Reshaping a minibinder against a bacterial nucleotidyltransferase domain

A tyrosine stands out from one helix of the target, a bacterial nucleotidyltransferase domain-containing protein, with greasy side chains and charged groups around it. A 75-residue minibinder is modelled against this surface.

Target sequence: MAADLKTISETIKNYANDVRHVMPVDKVILFGSYAKGTATEQSDIDICFFLQSFLGKRRVDILYELLELTHKYKGVYFEPTVFPTEEIERGNPFVQEILRTGIEL

Starting binder: QNLSEFENPEYDTIIQDDEVGAFAFLRKKTKEVVFISKKGMLVFKSAEEFLKFIKENYPAYLRVAEFKLKWKLSR

Predicted structure:
Amino acid sequence: MAADLKTISETIKNYANDVRHVMPVDKVILFGSYAKGTATEQSDIDICFFLQSFLGKRRVDILYELLELTHKYKGVYFEPTVFPTEEIERGNPFVQEILRTGIEL
Amino acid sequence: QNLSEFENPEYDTIIQDDEVGAFAFLRKKTKEVVFISKKGMLVFKSAEEFLKFIKENYPAYLRVAEFKLKWKLSR
């Protein structure tokens, strides 16, 4: 069952762990329908990474790396996004909503 | 619109770069791609036309756009 929270939770944690292994992650927030408990089998898994540093890479290149890491997780649809950690303090409306409604992992 | 609209039933997000001010959305029903930038809004009739535009004008986004469009159009 795609909505089996225990199996999905383990998959989400494994993906987040893969990302932590290769880039300087400060915070990981699950958000959207999976965080709200309204997800279906066709729902994307919305996950936001906050990085201490982009290490001189463009945001779009970081996003590509996050997407490449999703290939090994068959049967689930990760939708990653990424911000520098400092964006938390800048009042970005997308970031503030993610922090308000999300579940930190 | 609600700024927390991360699961829109009519659109899939292809590009969302707040820093650059560039956005692209796939209309699920029509397969059109809407691209929004500081220069305005463009509507492409297909993913192919959009990707050609991205390759020529915003090459940094090409790999992400190709990845996401392949994913979103396959389901």

That tyrosine is target Y64. At the start, the binder's second helix lies against it and against target V60, L67 and H71, while the binder's tail reaches target D44 and Y77. Every structure here, and every gain, loss or tie, is a computational estimate rather than a measurement. Each trial makes one or more replacements in the parent, the best binder up to that point.

1. True or false: T13N is predicted to cost the binder some binding. Result: False; it is predicted to gain. Binder position 13, on the first strand, only grazes target E79, whether as threonine or asparagine. Both are small polar residues, and the contacts do not explain the gain. T13N is carried forward.

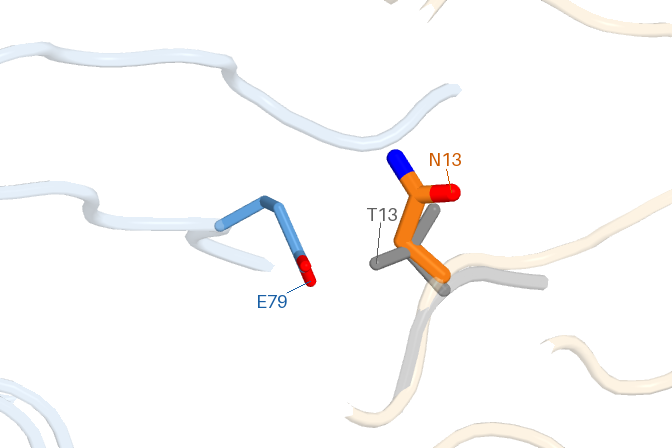
T13N beside target E79, with the old side chain gray, the new one orange and target residues blue. These views use one predicted model apiece and draw its polar contacts as dashes; some don't hold up in repeat predictions, and the text doesn't count them.

2. Is the R75H variant predicted to improve on the parent? Result: No, it is roughly equal. At the binder's tip, R75 forms a salt bridge with target D44, hydrogen-bonds to the target Q42 backbone and rests on target Y77. The shorter histidine holds none of these, and binder K72 trades its bridge to target E79 for contact with target Y77. The tie is surprising given these losses. The parent stays.

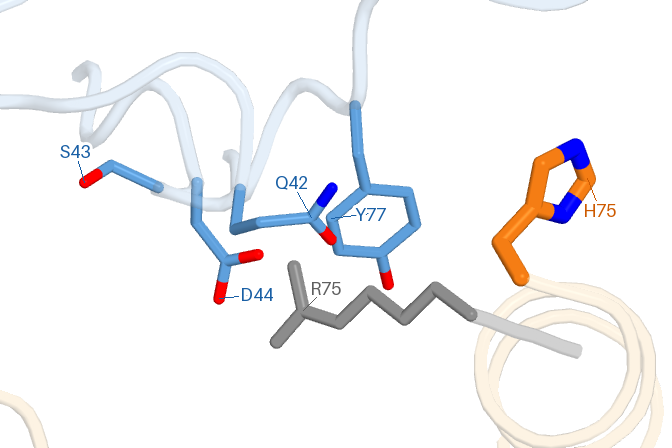
R75H with target Q42, S43, D44 and Y77.

3. What is the predicted binding outcome of F6W+D17E+R63H? Result: A large reduction. The variant cannot be placed reliably, so only the old contacts can be read. Binder F6, in a loop, lies against target F31, F94 and I98, and D17 skims target R59. Helical R63 pairs with target D61 and leans on target Y64. Histidine may lack the reach and charge for that job, but any of the replacements could be responsible.

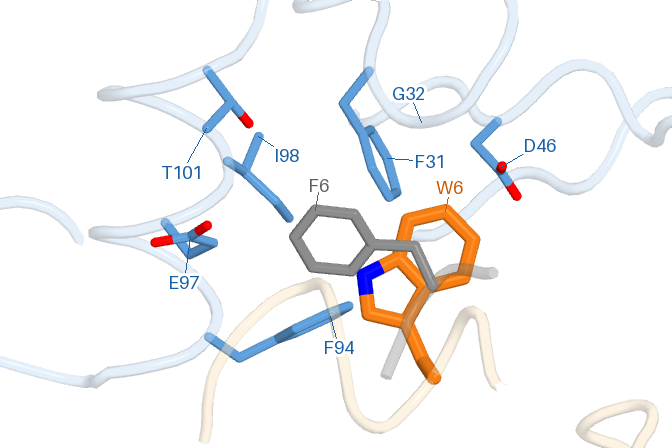
F6W, with the variant overlaid on the parent's pose, among target F31, G32, D46, F94, E97, I98 and T101.

4. Is R75F expected to bind less or more avidly than the parent? Result: Less avidly. Phenylalanine cannot pair with target D44 and finds no lasting contact, and a new bridge from binder D17 to target R59 does not compensate. Histidine loses the same contacts without a penalty, so those losses alone do not explain the drop. Perhaps this tip tolerates a polar ring better than a greasy one.

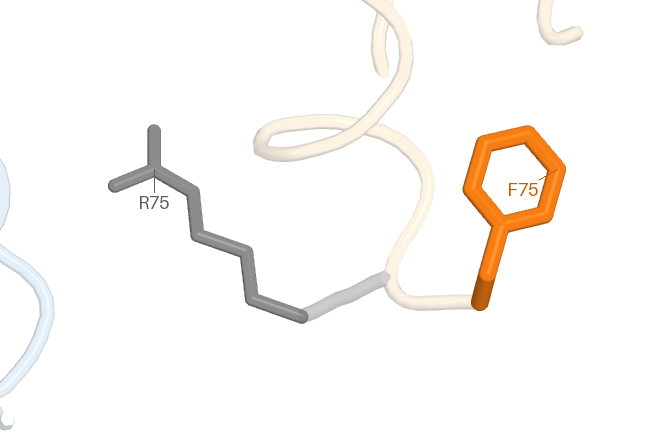
R75F, with the parent overlaid on the variant's pose and no target residue near enough to draw.

5. Verdict on D18E+V64L+K72F? Result: Predicted to be strongly detrimental, with no trustworthy pose. In the parent, loop residue D18 brushes target N92. On the binder helix, V64 nestles among target V60, L63, Y64 and L67, and K72 bridges target D44 and E79. Leucine may crowd the greasy patch, and phenylalanine removes a charge facing acids, but their effects cannot be separated.

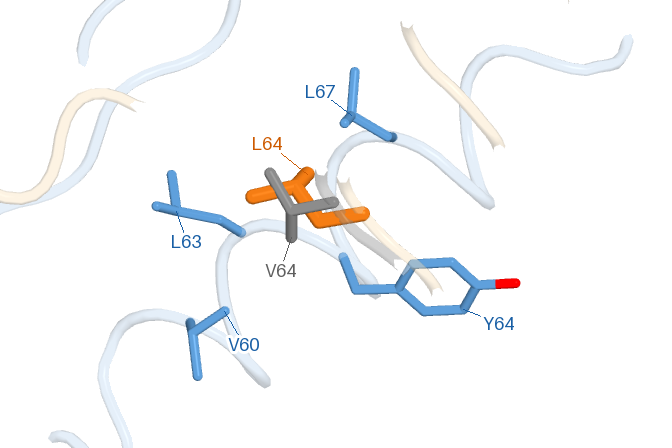
V64L with target V60, L63, Y64 and L67.

6. True or false: D17E+K68R+R75A is predicted to weaken binding. Result: True, predicted binding falls. The longer binder E17 makes a salt bridge to target R59. Binder R68 still rests on target L67, but exchanges lysine's bridge to target E79 for a hydrogen bond to the target P80 backbone. A75 drops the arginine's contacts. The new bonds may not repay the lost ones, and the parent stays.

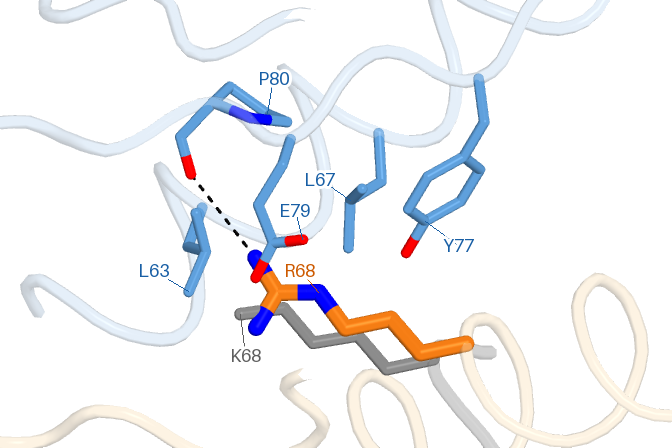
K68R with target L63, L67, Y77, E79 and P80.

7. Is E7Q+Q16F+W71Q predicted to be an improvement on the parent? Result: Yes, a large one. Binder Q7 gives up glutamate's hydrogen bonds to target S33, but also removes a negative charge near target D46. On the first strand, F16 trades a backbone hydrogen bond to target R59 for packing against target F94. Helical Q71 keeps target Y77 while releasing target T70 and F78. Binder D17 and D18 now both bridge to target R59. Aromatic packing and better charge matching plausibly help, though no single replacement can take the credit. All three are carried forward.

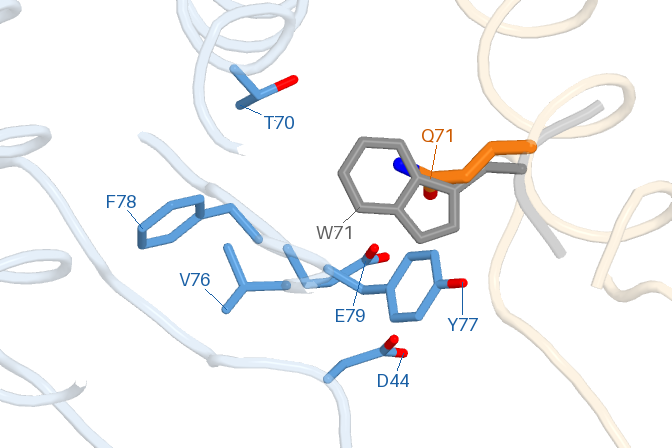
W71Q with target D44, T70, V76, Y77, F78 and E79.

8. What binding outcome is predicted for L3A+A60R+F67W? Result: A large reduction. Binder A3, in the opening loop, moves from grazing target F94 to touching target E97. On the helix, R60 brings a positive charge close to target R58, and the bulkier W67 keeps target L67 but swaps target H71 for target Y64 and E68. Binder D17 loses its bridge to target R59. Repulsion and a displaced ring are both reasonable suspects.

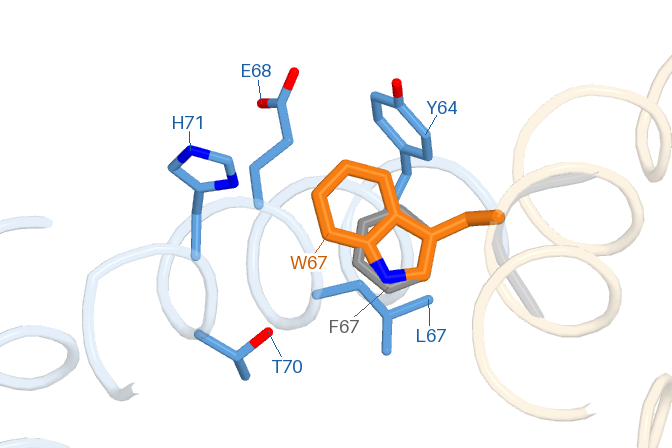
F67W with target Y64, L67, E68, T70 and H71.

9. Should E19F+V64A+Q71T bind less or more avidly than the parent? Result: Far less avidly, by prediction, and its placement is uncertain. Binder loop residue E19 lies at the fringe of target R59, Q71 rests on target Y77, and V64 fills the patch around target L63 and L67. Alanine may leave a hollow there, although the other replacements could matter as much.

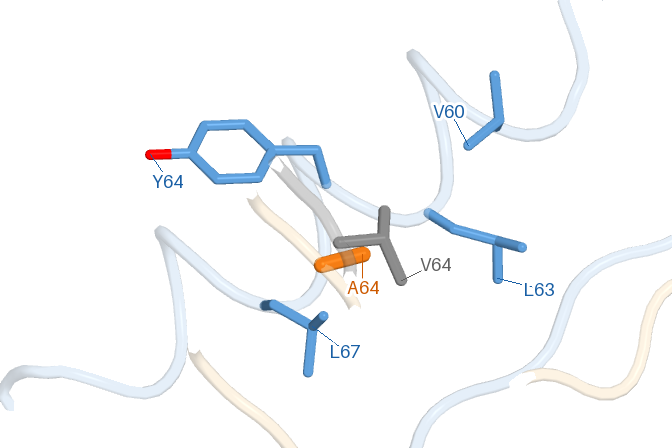
V64A with target V60, L63, Y64 and L67.

10. Verdict on A60M+F67Y+R75W? Result: Strongly detrimental in the prediction, which yields no dependable pose. In the parent, binder A60 skims target R58 and V60, F67 lies on target L67 and H71, and R75 pairs with target D44. The variant adds bulk at each position, puts a hydroxyl on the packing ring and removes the tip's positive side chain. Which matters most is unresolved.

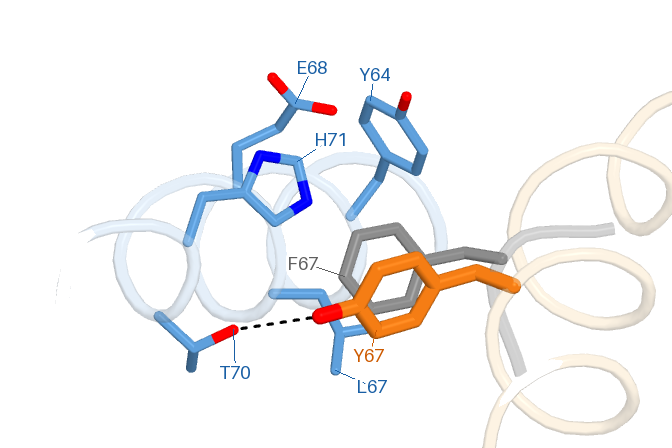
F67Y with target Y64, L67, E68, T70 and H71.

11. True or false: F16R is expected to lose binding. Result: True, a plain predicted loss. Both binder side chains lie against target F94, so the partner is unchanged. Because the replacement comes alone, it suggests that a neutral phenyl ring suits this hydrophobic neighbour better than a flexible, charged arginine. The parent keeps F16.

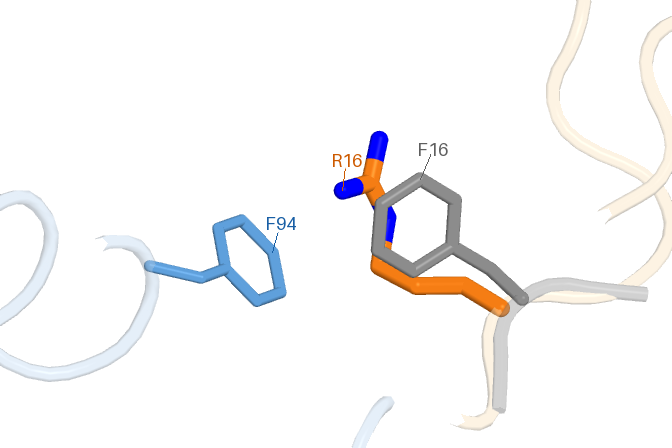
F16R against target F94.

12. Does the prediction put F16Y+D18E+R75L ahead of the parent? Result: No, it is a long step backward. Binder Y16 still meets target F94. Binder E18 retains the hydrogen bond to target N92 and contact with target F94, and escapes the like charge of target E87, but loses the bridge to target R59. L75 lets go of target D44 and Y77. The lost charge pairs may contribute, though neither is tested alone here.

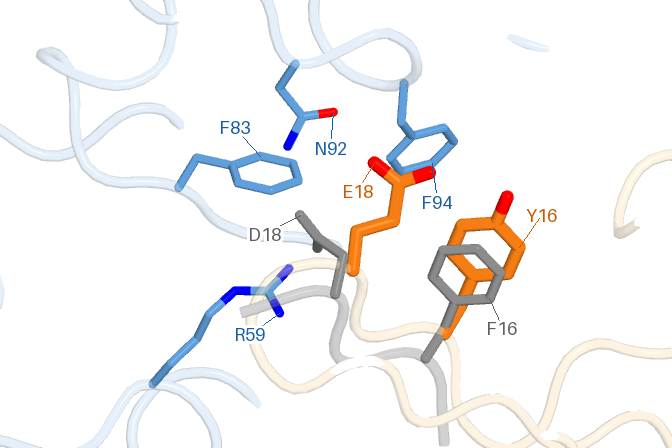
D18E+F16Y with target R59, F83, N92 and F94.

13. What is the computed binding outcome of F16Y+D17W+Y61I? Result: A large reduction. This time binder Y16 leaves target F94 and only brushes target R59, E79, P80 and T81. W17 cannot keep aspartate's bridge to target R59, and binder D18 loses its hydrogen bond to target N92. Helical I61 touches target V60 as tyrosine does. The contacts point toward a loosened first strand, without proving it the cause.

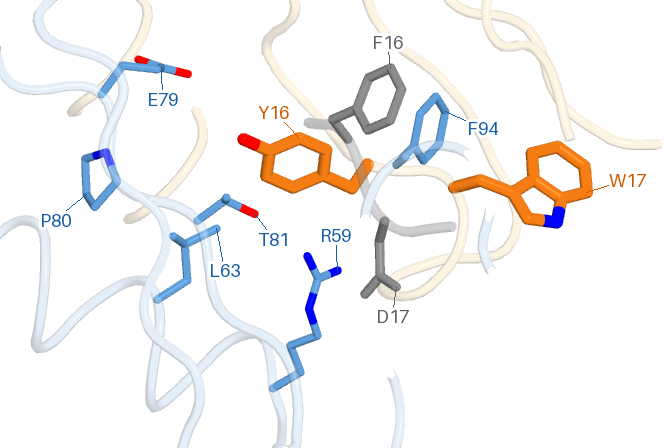
F16Y+D17W with target R59, L63, E79, P80, T81 and F94.

14. Is A60E+V64M+R75N predicted to bind less or more avidly than the parent? Result: Far less avidly, with no convincing pose. A glutamate at binder position 60 might seem to suit target R58, but it arrives with a long methionine in valine's seat by target L63 and L67, and an uncharged asparagine in place of the arginine facing target D44. Its own worth stays unknown.

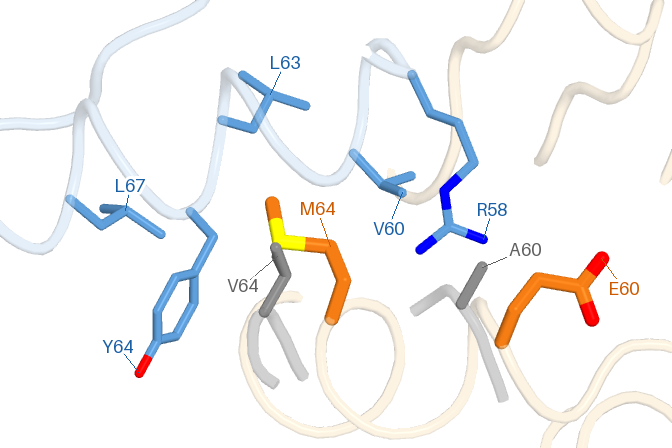
V64M+A60E with target R58, V60, L63, Y64 and L67.

15. Verdict on N13H+F16V+F67L? Result: Predicted to be strongly detrimental. Binder H13 just reaches target E79, where this parent's asparagine has no stable contact. The smaller V16 loses target F94 and merely skims target R59. Binder L67 shifts from target L67 and H71 to target Y64 and E68. Removing both aromatic rings probably spoils the fit, though the blame cannot be divided.

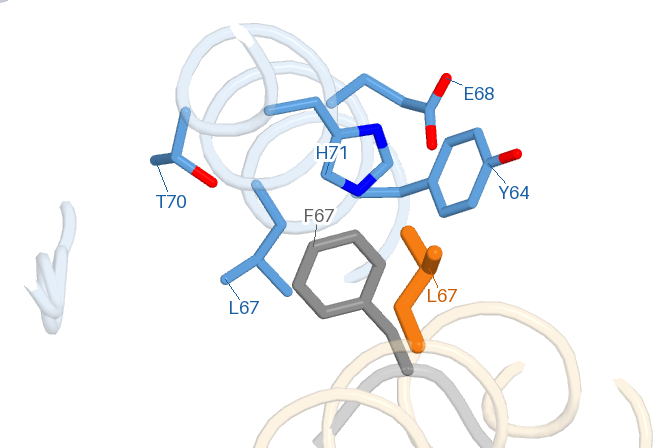
F67L with target Y64, L67, E68, T70 and H71.

16. True or false: L3Y+Y61M+F67D would cost predicted binding. Result: True, and heavily; no reliable pose emerges. In the parent, binder L3 is at the edge of target F94, Y61 covers target V60, and F67 covers target L67 and H71. Aspartate would set a charge against a leucine and near target E68, a likely mismatch, though it is not tested alone.

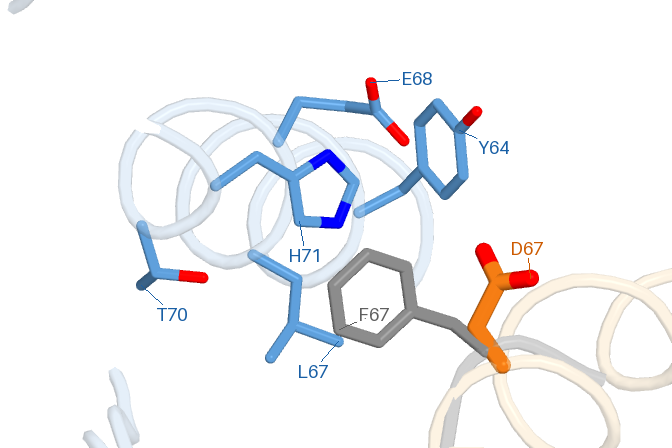
F67D with target Y64, L67, E68, T70 and H71.

17. Is D12Y+L42K+A60P predicted to improve on the parent? Result: Yes, an improvement. On the first strand, binder Y12 removes a negative charge near target D44, which it only grazes. Binder position 42, on the fourth strand, has no lasting target contact before or after. P60 packs against target R58, which alanine only skims, and binder R75 regains its hydrogen bond to the target Q42 backbone. Less repulsion and a compact ring near the helix's start may both help. All three are carried forward.

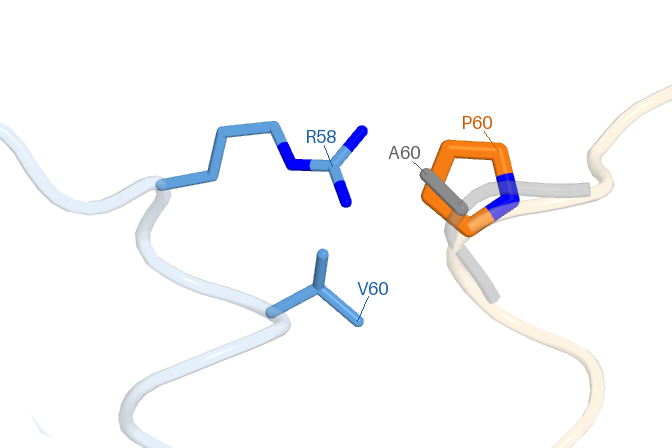
A60P with target R58 and V60.

The best design is the trial 17 variant, which carries E7Q+D12Y+T13N+Q16F+L42K+A60P+W71Q. It is predicted to bind far better than the start, and its interface is modelled with confidence.

Final binder: QNLSEFQNPEYYNIIFDDEVGAFAFLRKKTKEVVFISKKGMKVFKSAEEFLKFIKENYPPYLRVAEFKLKQKLSR

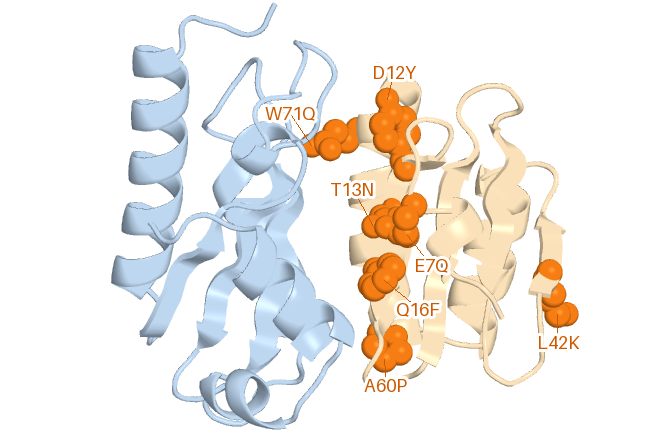
The final complex, with the target pale blue, the binder pale orange and side chains that differ from the start as orange spheres.

The predictions favor a binder helix that covers the target's greasy patch: Y61 on target V60, a compact V64 among target L63, Y64 and L67, and F67 across target L67 and H71. Every variant altering binder position 64 or 67 fares far worse, though always with other replacements present. Binder P60 and Q71 flank this core, on target R58 and Y77.

Around the patch, the predictions favor matched charges. Binder R63 faces target D61, K68 and K72 face target E79, and K72 and R75 face target D44, although histidine is tolerated at the tip. Binder D17 and D18 meet target R59, and beside them F16 sets a neutral ring on target F94. The choices to avoid, on these predictions, are arginine at binder position 16 and phenylalanine at 75. More tentatively, avoid resizing binder V64 or F67, or placing a positive charge by target R58 or acids by target D44 and D46.